The target is the membrane-bound lysozyme inhibitor of c-type lysozyme from Alphaproteobacteria, or possibly one domain of it.

Target sequence: MRKAGILAIFGALMPLSAAGDVASASARAQQRDFDASMVVRCAQNPGETLVPCEASVARVPPTAAVVVRFPSGFARTLTFSAGDFLRGNATMSGVGRDTDWRLEGGTYHVRVDDQRFEIPEALVTGD

Starting minibinder: DIDLDNLYADDPKLNIAINFEAGEVSVFKIENGKYTKIESKEDKIKFLKEKYKKALKENPKLAKLIEKILKKLLQ

Computed backbone of the complex, before any changes:
Amino acid sequence: MRKAGILAIFGALMPLSAAGDVASASARAQQRDFDASMVVRCAQNPGETLVPCEASVARVPPTAAVVVRFPSGFARTLTFSAGDFLRGNATMSGVGRDTDWRLEGGTYHVRVDDQRFEIPEALVTGD
Amino acid sequence: DIDLDNLYADDPKLNIAINFEAGEVSVFKIENGKYTKIESKEDKIKFLKEKYKKALKENPKLAKLIEKILKKLLQ
Repeated sequence: MRKAGILAIFGALMPLSAAGDVASASARAQQRDFDASMVVRCAQNPGETLVPCEASVARVPPTAAVVVRFPSGFARTLTFSAGDFLRGNATMSGVGRDTDWRLEGGTYHVRVDDQRFEIPEALVTGD
Repeated sequence: DIDLDNLYADDPKLNIAINFEAGEVSVFKIENGKYTKIESKEDKIKFLKEKYKKALKENPKLAKLIEKILKKLLQ
């Protein structure tokens, strides 16, 4: 019997990183251990025009944690896995749990509560 | 259970937002939707103590986070 069943899934199975990829990417992002940064567009409040925001990414494939910093200096983490947006970081009060997203024209359009983000797919994937 | 990647917290009803990154605490007050960063350590402690009192009743999870942050800042 191969040891693959002990440690990991590939595809539908347990590779060593599948259960911990989100936690590992989040931990890297929290320590500002980023693979890349770029300017993206985001809006912190409803009705605001999208403005330049700094986005930085920590990737632990297939997962990417993208930290987007609003002009105010406040930041939110957006987590992606296998090409899908998974979630924004929710606060302890439950803020950040109302989300929607689409991928269109190579750009993720993400909403977390009243906050909006345009994240290039290439930033998420590293391509 | 507290998700460690949710050390980012905000509570618009208590007019406070917090980021915790690389061991550093950034505290923001919220006024009419505007986030303003509190730069001074002394002002952060004063603001956090004020909000802690309100959070004990209104948002106990946030109160626990503030308590941990205050312990770190007062070391």

Every structure and outcome described here is computed, not measured.

## Mutant 1

Asp10→Glu + Phe28→Asp is strongly disfavored by the calculation. In the starting binder, Asp10 on strand 1 forms a salt bridge with target Arg76, and both it and Phe28 on strand 3 lie against target Phe74. The mutant cannot be placed reliably. Putting a carboxylate where two rings met is a plausible cause, though the longer Glu10 may contribute.

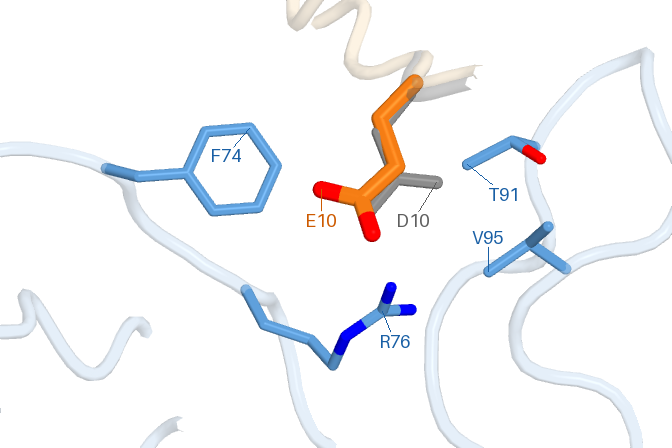
Asp10→Glu, overlaid on the starting pose near target Phe74, Arg76 and Val95, with the old side chain gray, the new one orange and target residues blue. Each close-up shows one of several predicted models, with close polar atoms joined by dashes; only those that persist from model to model count as bonds in the text.

## Mutant 2

Ala22→Leu + Gly33→Thr is expected to hurt. Both are loop positions. Leu22 still contacts target Gln31 and Arg32 but loses alanine's main-chain hydrogen bond to target Gln30. Thr33 keeps its backbone bond to target Asn45 and adds some packing there, evidently without net benefit.

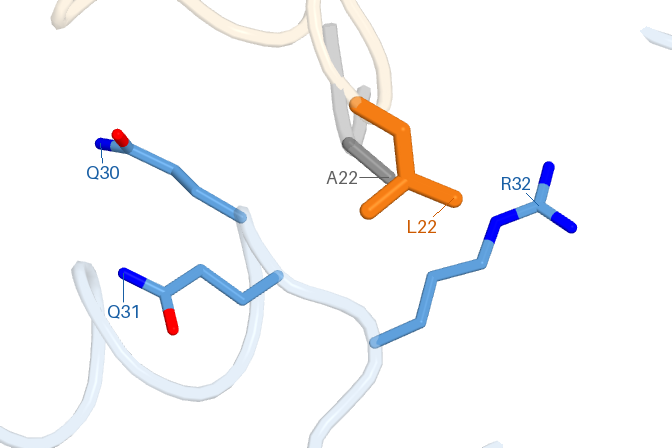
Ala22→Leu beside target Gln30, Gln31 and Arg32.

## Mutant 3

With Asn19→Leu + Glu21→Met, both on strand 2, the modelled interface deteriorates sharply, leaving no trustworthy arrangement. Asn19 donated a hydrogen bond to the backbone of target Ala75, and Glu21 paired with target Arg32 and Arg69. Neither hydrophobic replacement can do the same, and leaving the arginines without their acid seems especially costly.

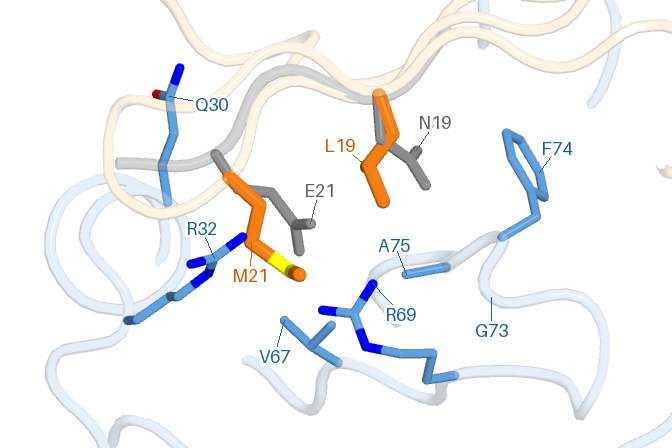
Asn19→Leu + Glu21→Met, overlaid on the starting pose near target Arg32, Arg69, Phe74 and Ala75.

## Mutant 4

The calculation weighs heavily against Tyr8→Glu + Tyr35→Asp. Tyr8 on strand 1 covered target Ala75 and Asn89, while Tyr35 on strand 4 rested against target Gln44 and Phe74. No credible complex emerges, probably because small acids cannot replace those broad rings.

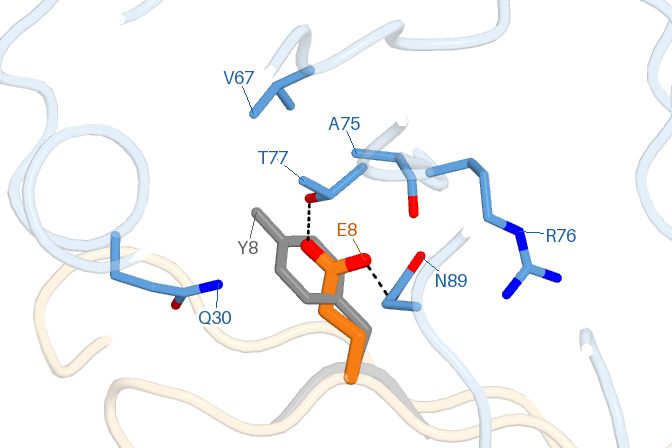
Tyr8→Glu near target Ala75, Arg76 and Asn89.

## Mutant 5

Ile18→Leu + Phe20→His is disfavored. Position 18 only grazes target Phe74 with either side chain, and His20 loses a marginal contact with target Gln30. Such small differences hardly explain the result, so the cost may lie in how strand 2 fits within the binder.

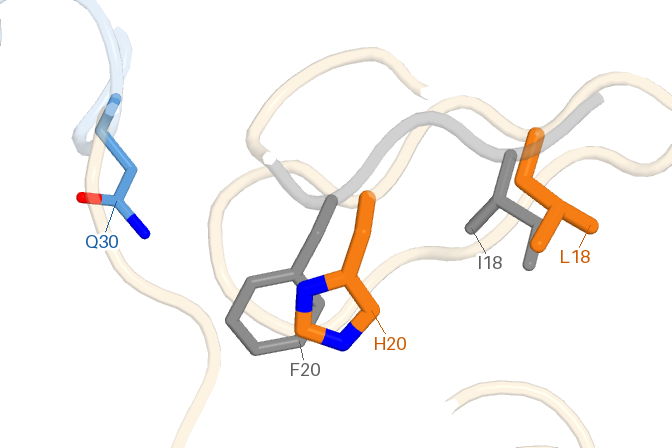
Ile18→Leu + Phe20→His with target Gln30.

## Mutant 6

Asp5→Tyr + Lys61→Arg leaves the modelled interface about as good as before. Loop residue 5 trades a glancing contact with target Asn89 for packing against target Ala23 and Ser26, while Arg61 on helix 2 meets target Met92 as lysine did. The starting design remains the current lead.

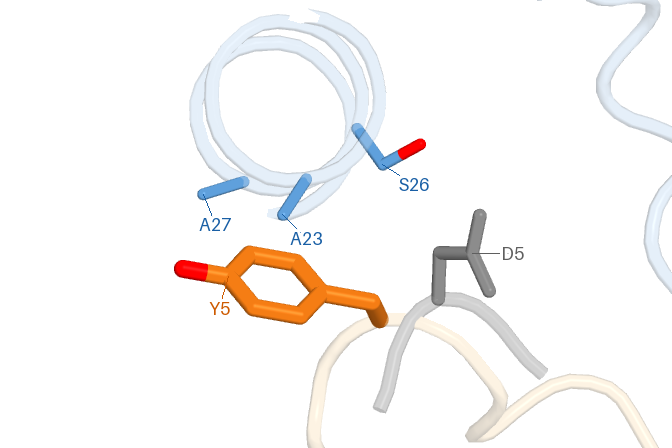
Asp5→Tyr beside target Ala23, Ser26 and Ala27.

## Mutant 7

With Ala22→Pro + Lys61→Phe, the modelled interface improves, and this becomes the current lead. Proline, lacking an amide hydrogen, gives up the main-chain bond to target Gln30. Phe61 settles against target Thr91 instead of Met92, which binder Leu65 also leaves. A ring may suit this uncharged target loop, but the contacts offer no clear reason for the gain.

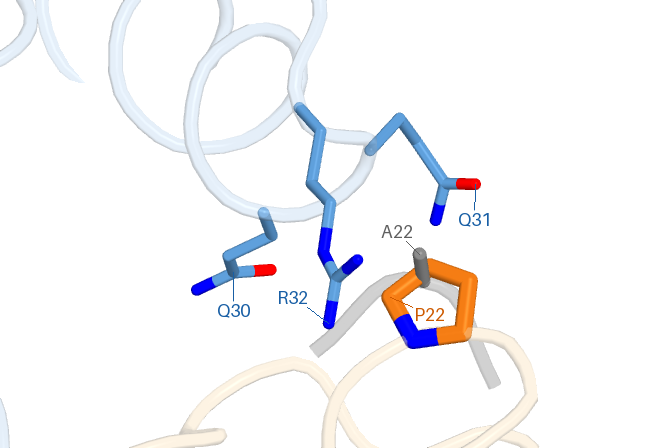
Ala22→Pro beside target Gln30, Gln31 and Arg32.

## Mutant 8

Tyr8→Trp + Asp10→Tyr is expected to hurt badly. Trp8 spreads across target Phe74, Arg76, Asn89 and Ala90, but Tyr10 reaches only target Val95 and forfeits the salt bridge to target Arg76. Hydrogen bonds from binder Asn19 to target Gly73 and binder Asn59 to target Ser93 also disappear. Extra aromatic bulk seems a poor exchange for these polar links.

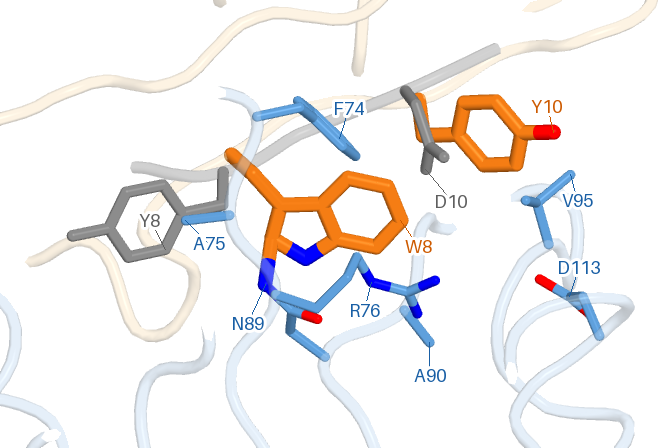
Tyr8→Trp + Asp10→Tyr among target Phe74, Arg76, Asn89 and Val95.

## Mutant 9

Leu7→Ala + Tyr35→Leu is strongly disfavored, and the binder's placement becomes uncertain. Leu7 on strand 1 leaned on target Gln30, and Tyr35 on target Gln44 and Phe74. Both replacements are smaller, so lost packing is a reasonable explanation.

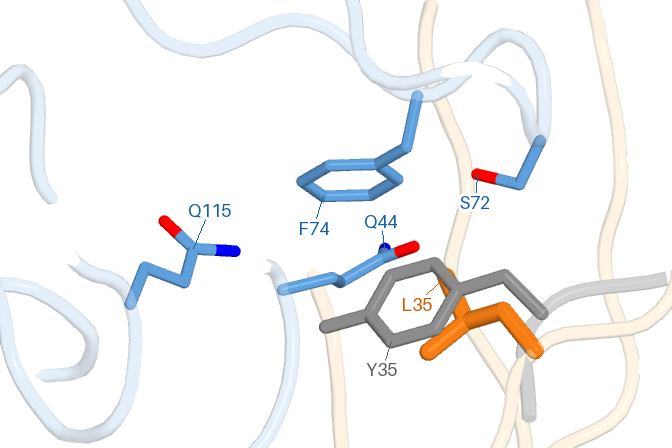
Tyr35→Leu near target Gln44 and Phe74.

## Mutant 10

The modelled interface deteriorates with Phe28→Tyr + Asn59→Lys. Tyr28 keeps the ring against target Gly73 and Phe74 and adds hydrogen bonds to their backbone, while loop residue 59 loses its hydrogen bond to target Ser93. Either that loss or the cost of burying a hydroxyl could outweigh the new bonds.

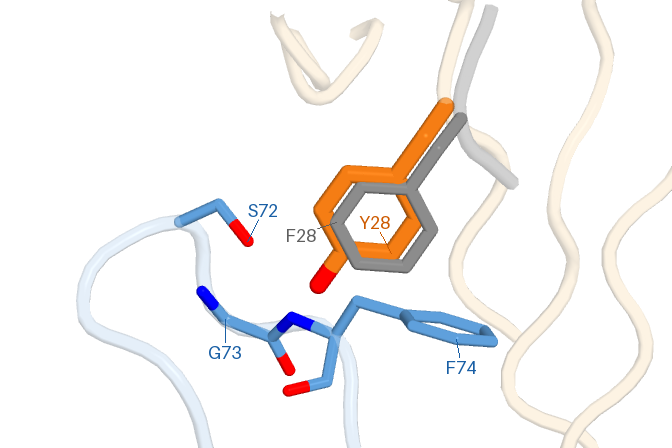
Phe28→Tyr beside target Ser72, Gly73 and Phe74.

## Mutant 11

Asn19→Val + Pro22→Gln is favored by the calculation and takes over as the current lead, keeping Phe61. Val19 gives up hydrogen bonds to the backbone of target Gly73 and Ala75 but stays against target Phe74, and Gln22 finds no lasting partner.

The binder also shifts. Its Asn6 now hydrogen-bonds to target Arg32 and its Tyr8 to target Arg69, while its Leu7 leaves target Gln30 and Tyr8 leaves target Val67 and Asn89. Valine suits both a strand and an aromatic neighbor, which may help, though the substitutions cannot be judged separately.

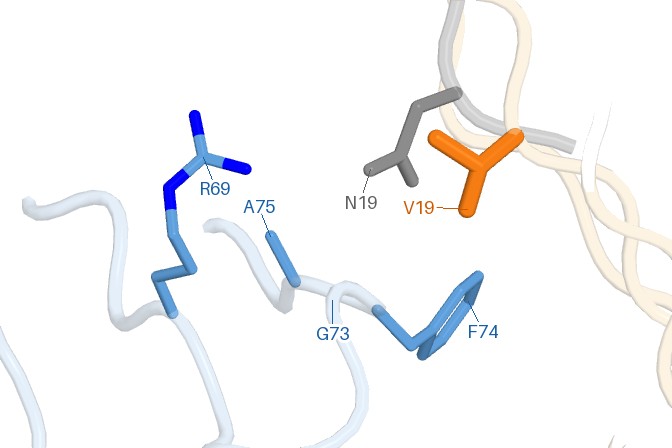
Asn19→Val near target Gly73, Phe74 and Ala75.

## Mutant 12

Tyr8→Phe + Asp11→Gly is expected to hurt. Phe8 still touches target Ala75 and Arg69, but has no hydroxyl to bond with the arginine. Gly11 loses the aspartate's hydrogen bonds to target Ser93 and its contact with target Met92. Strand 1 thus sheds polar anchors, and glycine may loosen it as well.

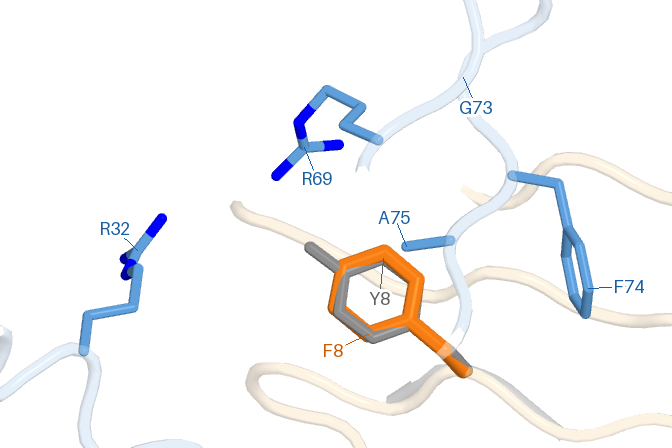
Tyr8→Phe near target Arg69 and Ala75.

## Mutant 13

The calculation disfavors Tyr8→Ser + Phe28→Leu. In a shifted pose, Ser8 hydrogen-bonds to the backbone of target Ala75, Thr91 and Met92, but Leu28 abandons target Ser72 and Phe74. Target Arg32 gains binder Asp3 while losing binder Asn6 and Glu21. The new polar contacts apparently do not compensate for the missing rings and broken links.

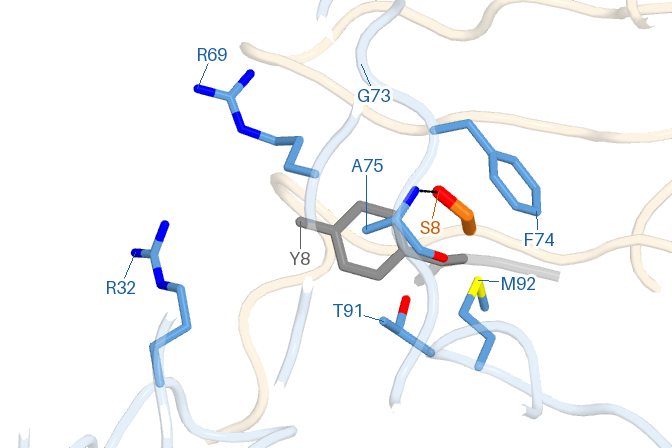
Tyr8→Ser near target Arg69, Ala75, Thr91 and Met92.

## Mutant 14

With Val19→Asn + Phe61→Lys, which restores the starting residues at both positions, the modelled interface deteriorates. Asn19 regains a hydrogen bond to the backbone of target Gly73, and Lys61 meets target Met92, as Phe61 does in the current lead. This suggests that a hydrophobic side chain at one or both sites is worth more than that bond.

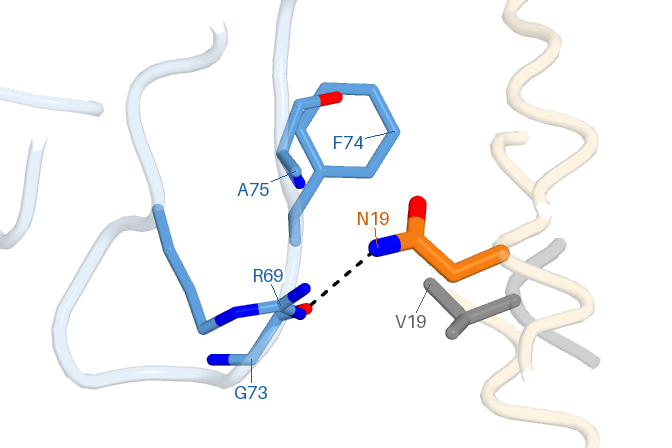
Val19→Asn near target Gly73 and Phe74.

## Mutant 15

Phe28→Thr + Asn59→Met is expected to do serious harm, and no dependable complex is found. Asn59 only brushed target Met92 and Ser93, whereas Phe28 sat against target Ser72 and Phe74. Losing the ring is therefore the likelier cause.

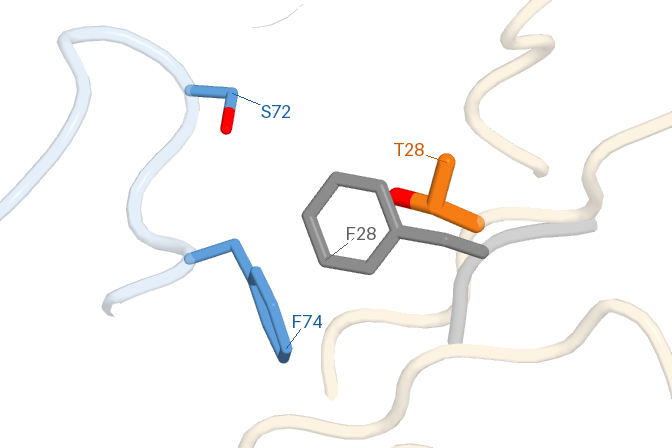
Phe28→Thr, overlaid on the current lead's pose near target Ser72 and Phe74.

## Mutant 16

Val19→Ala + Lys37→Phe is heavily disfavored, with no settled binding mode. Alanine offers target Phe74 less surface than valine, and phenylalanine cannot replace the hydrogen bond from Lys37 on strand 4 to the backbone of target Ser72. Either loss could matter.

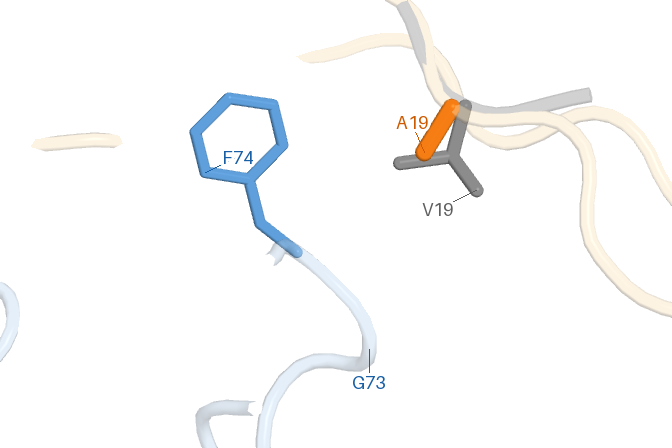
Val19→Ala, overlaid on the current lead's pose near target Gly73 and Phe74.

## Mutant 17

The modelled interface deteriorates severely with Tyr35→Trp + Leu62→Met, and the placement is again unreliable. Tyr35 fitted against target Gln44 and Phe74 and hydrogen-bonded to target Arg76, while Leu62 on helix 2 touched target Met92. Tryptophan is bulkier and lacks the hydroxyl, so it may not fit, although methionine's effect is unresolved.

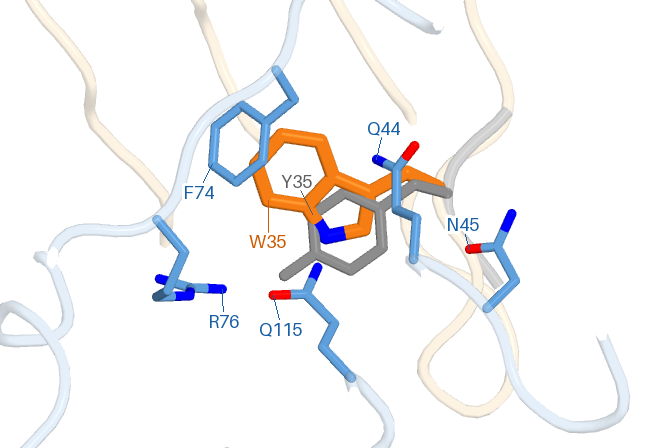
Tyr35→Trp, overlaid on the current lead's pose near target Gln44, Phe74 and Arg76.

## Mutant 18

Asp10→Thr + Asp11→Ile is strongly disfavored and yields no convincing complex. In the current lead, Asp10 forms salt bridges with target Arg76 and Arg97, and Asp11 hydrogen-bonds to target Ser93. Removing both carboxylates probably leaves this basic, polar patch without suitable partners.

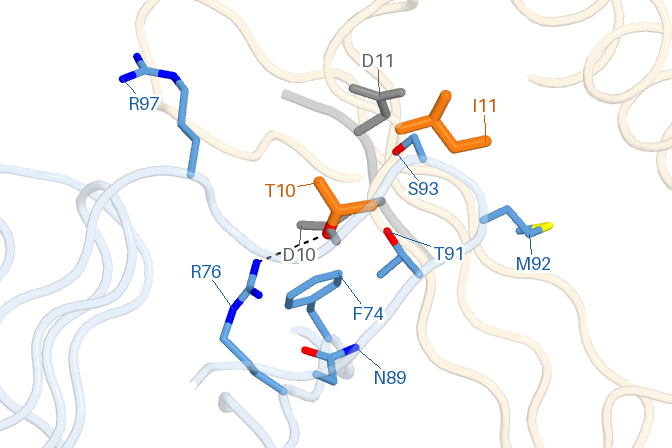
Asp10→Thr + Asp11→Ile near target Arg76, Met92, Ser93 and Arg97.

## What the target wants

The best design overall is mutant 11, which differs from the start by Asn19→Val + Ala22→Gln + Lys61→Phe. The calculation favors it strongly over the starting binder and models its interface with confidence.

Final sequence: DIDLDNLYADDPKLNIAIVFEQGEVSVFKIENGKYTKIESKEDKIKFLKEKYKKALKENPFLAKLIEKILKKLLQ

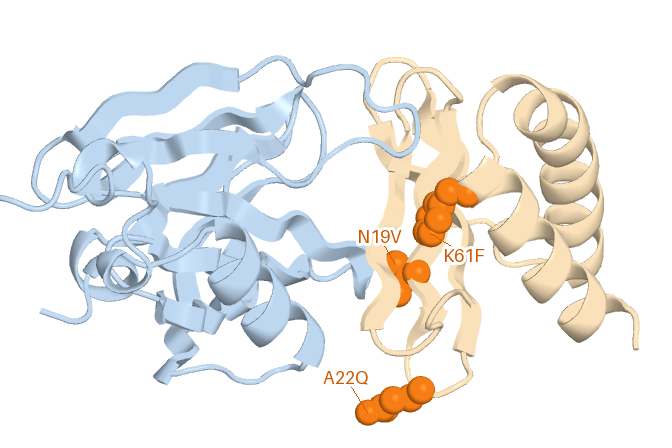
The final complex, with the target pale blue, the binder pale orange and side chains that differ from the start as orange spheres.

Because substitutions came in pairs, individual preferences are inferences. The predictions favor surrounding target Phe74 with binder Ala17, Val19, Phe28 and Tyr35: a compact branched side chain at 19, a plain aromatic ring at 28 and a hydroxyl-bearing ring at 35. Target Met92 makes another nonpolar site, met by binder Ala9, Phe61 and Leu62.

Around these, the predictions favor acids and hydrogen-bonding groups. Binder Asp10 faces target Arg76 and Arg97, and binder Glu21 faces target Arg32 and Arg69, supported by binder Asn6 and Tyr8. Binder Asp11 bonds to target Ser93, and binder Lys37 to the backbone of target Ser72. Binder position 22 needs no steady target contact.

The calculations argue against removing these acids, shrinking or charging the binder's rings at 8, 28 and 35, or enlarging its tyrosines to tryptophan. An added hydrogen bond or a broader contact is not, by itself, a sign of stronger predicted binding.